# Mutating a minibinder against a Belnapia acyl carrier protein

The target, an acyl carrier protein from Belnapia: MLHETVRNVLRRIDDVASSVDTLGNDADLFEAGLSSYGTVEVMVGLESALGIEFPEQMLTRDTFSSINALVRVLQTLRPATAMPAAGSDAVDANGWPVATETAR

The starting 73-residue minibinder: SSKEEEEERIREMYEEKAKKDMLELRDLVRKLQANRGDEDKAEEIMEEIKEKNREFEGYFEREGLEEALEKVQ

Computed backbone of the complex, before any changes:
Amino acid sequence: MLHETVRNVLRRIDDVASSVDTLGNDADLFEAGLSSYGTVEVMVGLESALGIEFPEQMLTRDTFSSINALVRVLQTLRPATAMPAAGSDAVDANGWPVATETAR
Amino acid sequence: SSKEEEEERIREMYEEKAKKDMLELRDLVRKLQANRGDEDKAEEIMEEIKEKNREFEGYFEREGLEEALEKVQ
Repeated sequence: MLHETVRNVLRRIDDVASSVDTLGNDADLFEAGLSSYGTVEVMVGLESALGIEFPEQMLTRDTFSSINALVRVLQTLRPATAMPAAGSDAVDANGWPVATETAR
Repeated sequence: SSKEEEEERIREMYEEKAKKDMLELRDLVRKLQANRGDEDKAEEIMEEIKEKNREFEGYFEREGLEEALEKVQ
């Protein structure tokens, strides 16, 4: 579920795309080729796919170190925002209506 | 007052800069996705991303921090 979502995002990132299907959940993504910019791509991809925002405190090397590390952080963010219904940070269960101004 | 104190200060500055750069790049990538139908604007945003990434690349790969720490000598 979250692991598959993380792998889907990683498949879109050139740094690790060829390796993602063979990587273990605890494999070090930086050793697999993930770049510093690749961490930004992973972050944005997951935020878009799950309708969340990573807090500044989670913007660390450890957060992006493996698939399991990402899943652990995502589990913290999703349960804290209520139901696993995708959408935005401060809206009802269906993500309607005004939850899209996360850039500010 | 030692090299250890200087290294800790540099490490803190490095981590703060890395976090700031990630937030700026996140905003640029989001902007690019929002403007993918406008070729001229998308190209401008892609150039901004390339410029900022030149400053950001290496922060998490450890090589950038090690180079910064070497400069305290």

The site is a mostly helical surface of the target. Y37, V40, M43, V44, L59 and F64 form a hydrophobic patch, bordered by the acidic E47, E53 and E56 and by a corner made of F30, S36, T39, T60 and R61. The binder's first helix covers the patch and the acidic residues, while the end of its second helix and the following loop sit near target S36.

All structures and binding changes here come from computation, and none has been measured. Each variant is compared with the parent, meaning the best design up to that point, and mutations always refer to the binder.

## F60W

F60W ranks far better than the starting design. Binder F60, at the end of helix 2, lies against target F30, T39, T60 and R61. Tryptophan keeps those contacts and the backbone hydrogen bond to R61, and rests against target S36 in place of a backbone hydrogen bond to it. Nearby, binder E61 gains a salt bridge with target R61, and binder N53 and E57 reach target S36, though binder G58 loses its bond there. The larger ring probably fills this corner more completely. This variant becomes the parent.

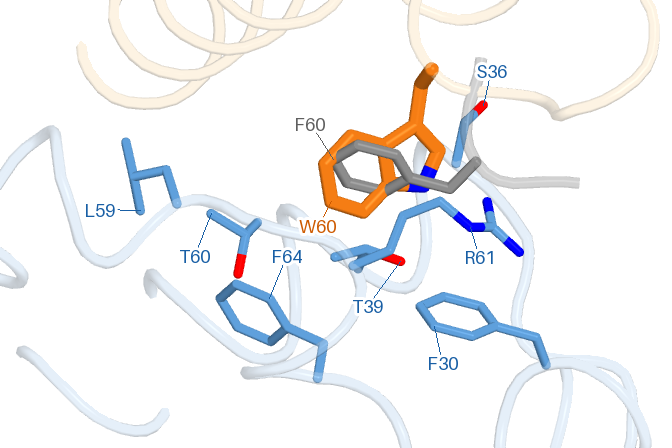
F60W beside target F30, S36, T39, T60 and R61, with the old side chain in gray, the new one in orange and target residues in blue. The close-ups each come from a single predicted structure, whose polar contacts are dashed; only those that persist from model to model count as bonds in the text.

## R30Y + W60L

R30Y + W60L comes out far behind in the prediction. In helix 1, binder R30 forms salt bridges with target E47 and E53, whereas tyrosine offers a hydrogen bond to E47 and contact with target V44. Leucine at 60 no longer reaches target F30 or T60, and binder E61 loses its salt bridge. Both the missing charge and the smaller side chain could contribute.

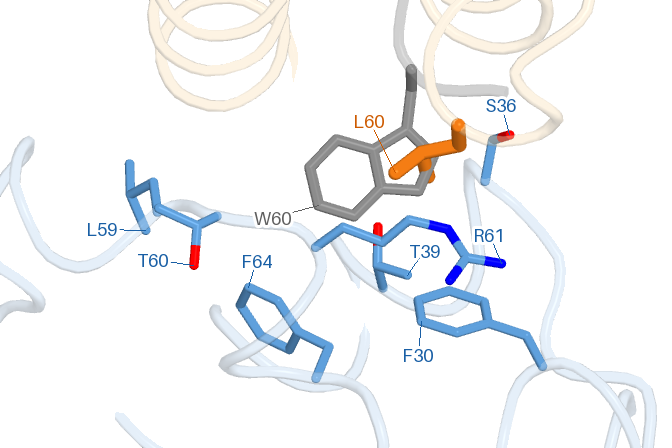
W60L among target F30, S36, T39, T60 and R61.

## L23M

L23M leaves the ranking essentially unchanged. In helix 1, methionine lies against target E56 and L59 just as leucine does, so either hydrophobic side chain seems adequate here. The parent keeps leucine.

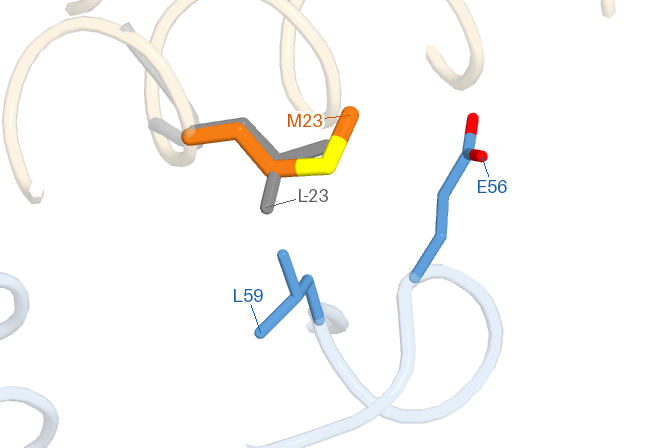
L23M next to target E56 and L59.

## L23I + R26K + F56W + E61M

Together, L23I + R26K + F56W + E61M rank much worse. Binder I23 and W56 keep their predecessors' partners, and K26 retains contact with target M43 and V44 and the salt bridge to E47. The obvious loss is in the loop, where methionine at 61 cannot pair with target R61 and only grazes the surface. That may be part of the cost, but the other mutations could fit less well despite having similar neighbors.

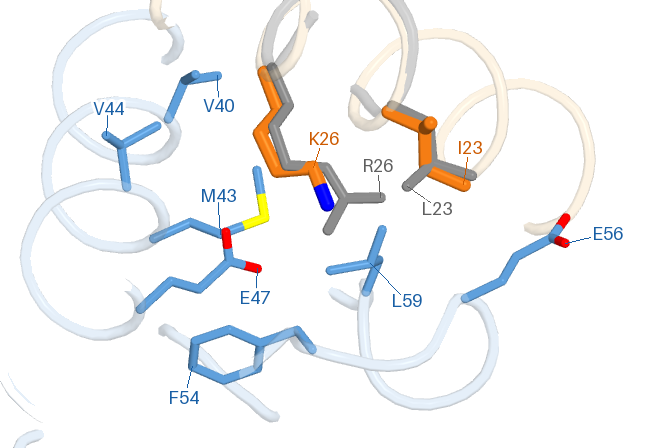
R26K and L23I with target M43, V44, E47, E56 and L59.

## M22F + W60F

M22F + W60F is predicted to impair binding severely. Binder M22 sits in the hydrophobic patch against target T39, V40, M43, L59 and F64, and phenylalanine touches the same residues. Restoring F60 gives up contact with target T60, and the salt bridge from binder E61 also disappears. Undoing the earlier gain could explain the drop, so this says little about F22 itself.

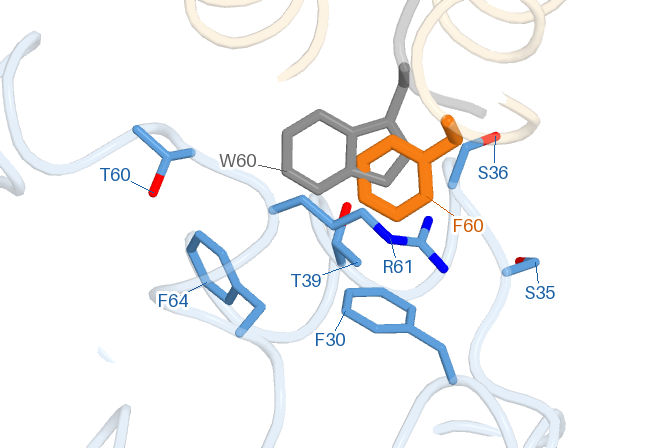
W60F with target F30, S36, T39, T60 and R61.

## M22W + N53Y

The pair M22W + N53Y ranks far worse, and the model cannot place the binder reliably. In the parent, binder M22 is surrounded by target side chains, while binder N53 in helix 2 hydrogen bonds to target S36 and touches Y37. Large aromatic rings may crowd either spot, though there are no dependable new contacts to confirm it.

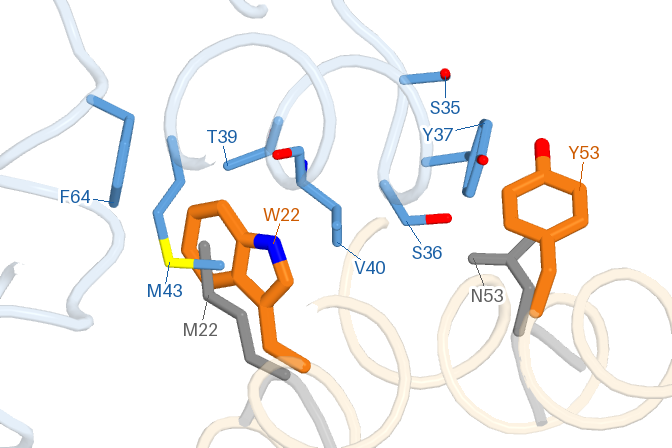
M22W and N53Y, laid onto the parent's pose, near target S36, Y37, M43 and F64.

## K19A

K19A comes out behind in the prediction. The lysine in helix 1 rests against target E56, while alanine only brushes E56 and L59. The salt bridge between binder E61 and target R61 is lost too. A long, positive side chain plausibly suits this acidic edge, even without a modelled salt bridge of its own.

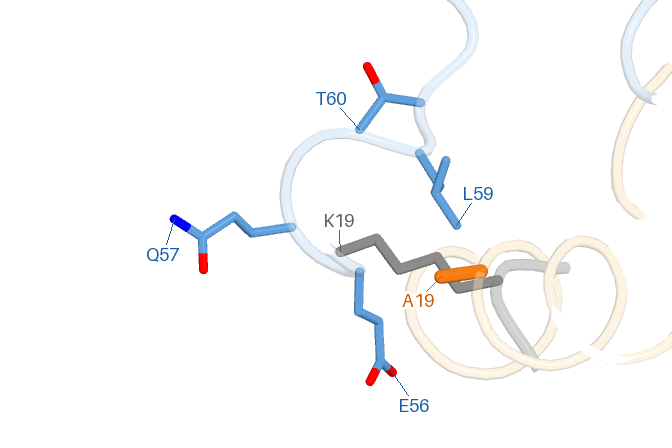
K19A near target E56, Q57, L59 and T60.

## E15L + L23P + I49A + N53D

With E15L + L23P + I49A + N53D, the design ranks much worse and has no trustworthy docked structure. Binder E15 makes little contact in the parent, but L23 lies against target E56 and L59, and I49 and N53 both touch target Y37. Proline within helix 1 is a likely culprit because it disrupts backbone hydrogen bonding. Shortening I49 or adding charge at 53 could also matter.

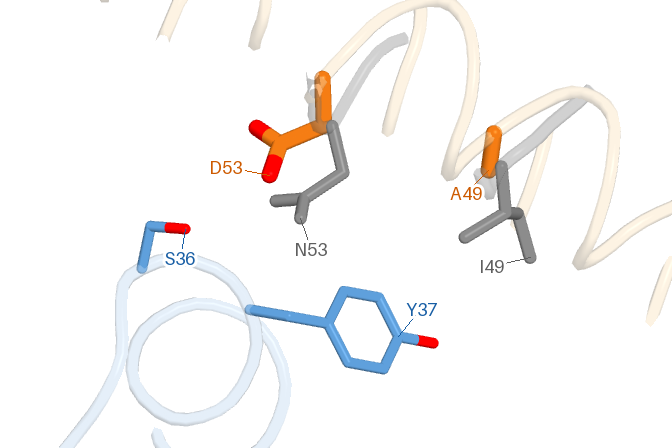
N53D and I49A, laid onto the parent's pose, beside target S36 and Y37.

## K19E + Q33L + I49V + F56V

K19E + Q33L + I49V + F56V falls far behind in the prediction, again with an uncertain binding mode. In the parent's geometry, binder E19 would put negative charge beside target E56. The valines would shrink the side chains covering target Y37, S36 and V40, while binder Q33 only skims target V44 to begin with. Repulsion and lost packing are reasonable explanations, but neither is isolated.

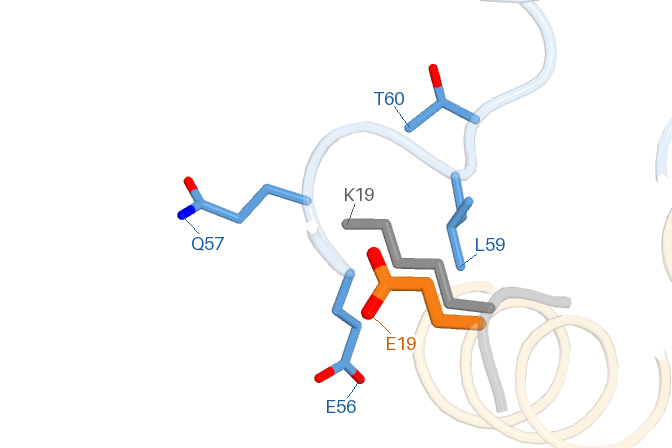
K19E near target E56, Q57, L59 and T60.

## E61Q

On its own, E61Q ranks worse. Glutamine is about the size of glutamate but neutral, and the loop's salt bridge to target R61 gives way to a glancing contact. Binder M22 also loses touch with target T39, and binder F56 with target V40. In this parent, the charge pair appears to help seat the binder.

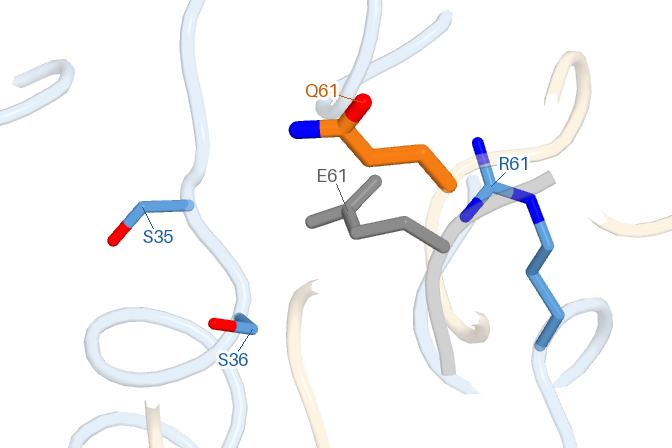
E61Q beside target S35, S36 and R61.

## L23M + N53A

L23M + N53A is predicted to improve binding. Binder M23 keeps its contacts with target E56 and L59. Alanine at 53 gives up the hydrogen bond to target S36 and most of the contact with Y37, and binder E57 slips away from S36, while binder R26 gains contact with target E53.

Since L23M alone is neutral on the same parent, N53A is the likelier source of the gain. The contacts do not clearly explain it, although alanine favors helices and may let the binder settle differently. Both mutations carry forward.

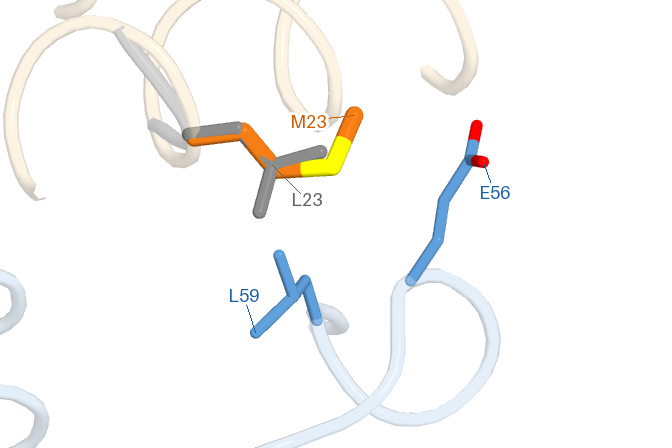
L23M alongside target E56 and L59.

## E15N + R26Q + E57V + E61Y

The combination E15N + R26Q + E57V + E61Y ranks far worse than the new parent, with no reliable placement on the target. Binder R26 is well connected in the parent: it lies across target M43 and V44, forms salt bridges with E47 and E53, and hydrogen bonds to the backbone of F54. Glutamine lacks its reach and charge, and tyrosine at 61 cannot form the salt bridge to target R61. These losses probably matter more than changing the lightly engaged binder E15 and E57.

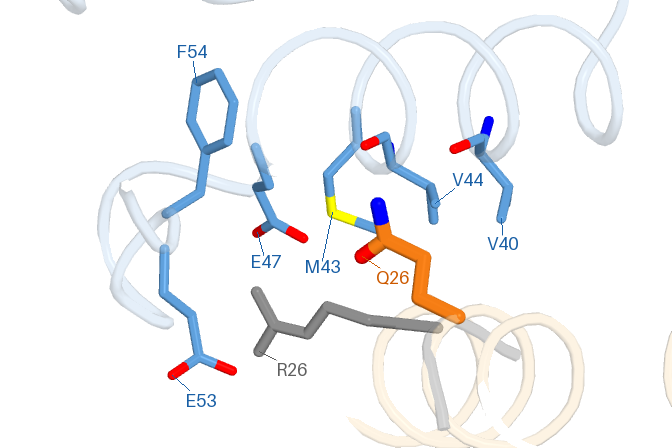
R26Q, laid onto the parent's pose, with target M43, V44, E47, E53 and F54.

## M22Y + R26E

A large loss of binding is predicted for M22Y + R26E, and the modelled complex is unreliable. Tyrosine would bring a rigid ring and a hydroxyl into the hydrophobic spot by target M43, L59 and F64. Glutamate at 26 would face target E47 and E53 with the same charge as theirs. Either could be enough.

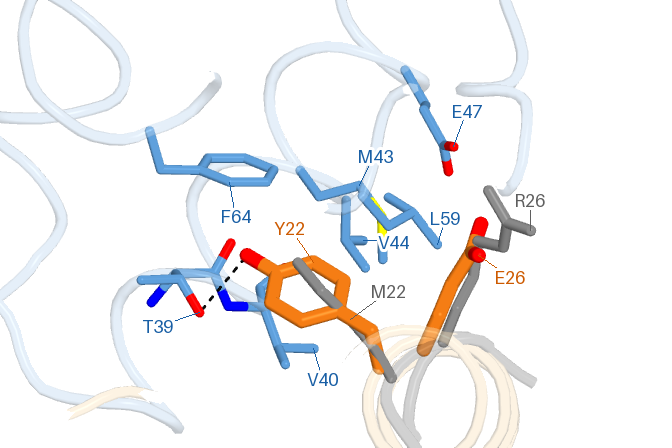
M22Y and R26E with target T39, M43, V44, E47, L59 and F64.

## E57D + E61I

E57D + E61I ranks much worse. Binder D57 gains hydrogen bonds to the side chain and backbone of target S36. Isoleucine at 61, however, loses both the bond to the S36 backbone and the salt bridge to target R61. Binder M23 and F56 lose contact with target L59 and V40 respectively, although binder M22 picks up V40. The new hydrogen bonds apparently fail to make up for the losses.

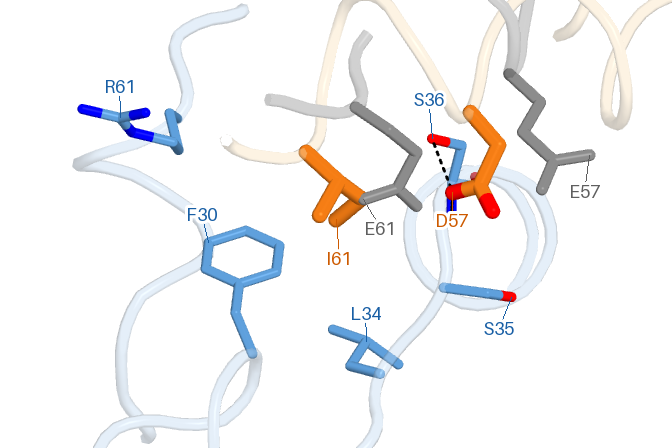
E61I and E57D near target F30, L34, S35, S36 and R61.

## E8R + E16R + W60F + E61A

E8R + E16R + W60F + E61A comes out about level in the prediction. Binder F60 loses contact with target T60, and A61 gives up glutamate's polar bonds, while binder E57 regains contact with target S36. Neither new arginine in helix 1 touches the target consistently, but E16R removes a negative charge near target E56. More favorable electrostatics may offset the losses, though the contacts cannot establish that. The parent stays as it is.

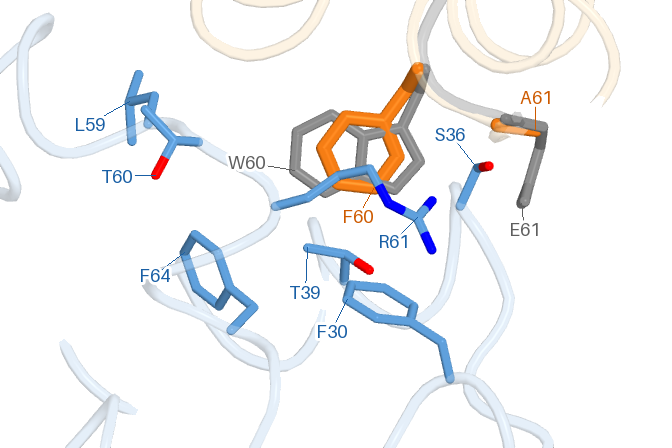
W60F and E61A with target F30, S36, T39, T60 and R61.

## E48Q + K50E + E61Q + R62P

E48Q + K50E + E61Q + R62P ranks better. Binder positions 48 and 50 in helix 2 have no lasting target contact before or after. Binder Q61 lacks the salt bridge but hydrogen bonds to target S36, which binder E57 also touches again. At the start of helix 3, binder P62 rests against target R61, which the old arginine only grazed.

Proline is often tolerated at the start of a helix, and here it also removes a positive charge near target R61. That may explain why E61Q is acceptable now despite ranking worse alone, but no variant separates these effects. All four mutations are kept.

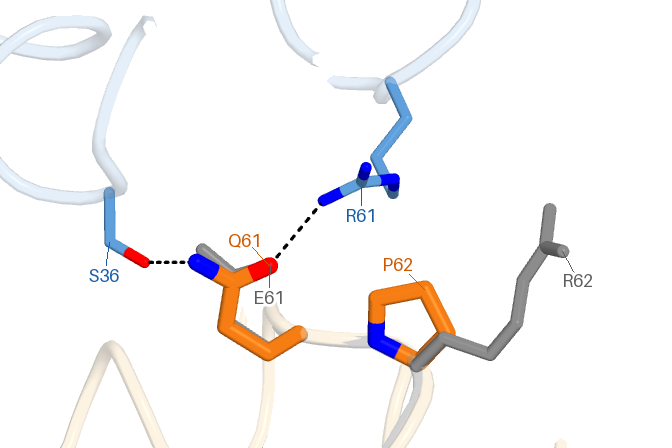
E61Q and R62P beside target S36 and R61, with the old binder laid onto the new pose.

## The resulting design

The best design overall carries L23M + E48Q + K50E + N53A + F60W + E61Q + R62P. It ranks far better than the start, and its interface is predicted with confidence.

Its sequence: SSKEEEEERIREMYEEKAKKDMMELRDLVRKLQANRGDEDKAEEIMEQIEEKAREFEGYWQPEGLEEALEKVQ

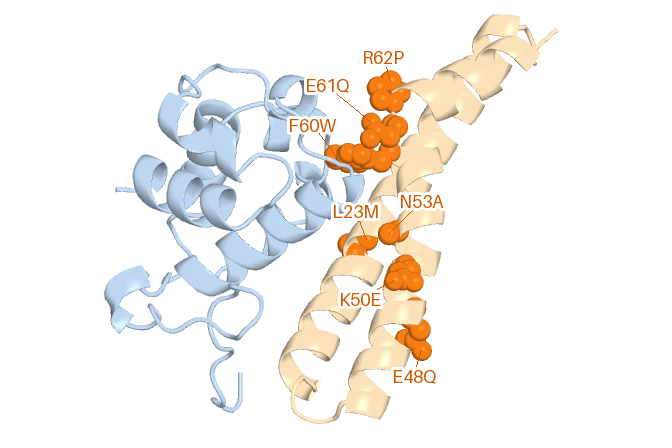
The final complex, with the target in pale blue, the binder in pale orange and side chains that differ from the start as orange spheres.

## What this target wants from a binder

The predictions favor hydrophobic coverage of the central patch: binder M22 against target M43, L59 and F64, leucine or methionine at 23, and binder L25, V29, I49 and F56 over target Y37, V40 and V44. Tryptophan at 60, between target F30, T39, T60 and R61, gives the clearest single gain, although phenylalanine holds level in one combination.

Along the acidic edge, they favor long, positive side chains: binder K19 by target E56, and binder R26 and R30 by target E47 and E53. Near target S36 and R61, they favor alanine at 53 and a polar residue at 61, either glutamate or glutamine accompanied by P62.

The changes to avoid, mostly inferred from combined mutations, are acidic residues at 19 or 26, aromatic rings at 22, bulky hydrophobic residues at 61, smaller side chains at 49 and 56, and proline within the first helix.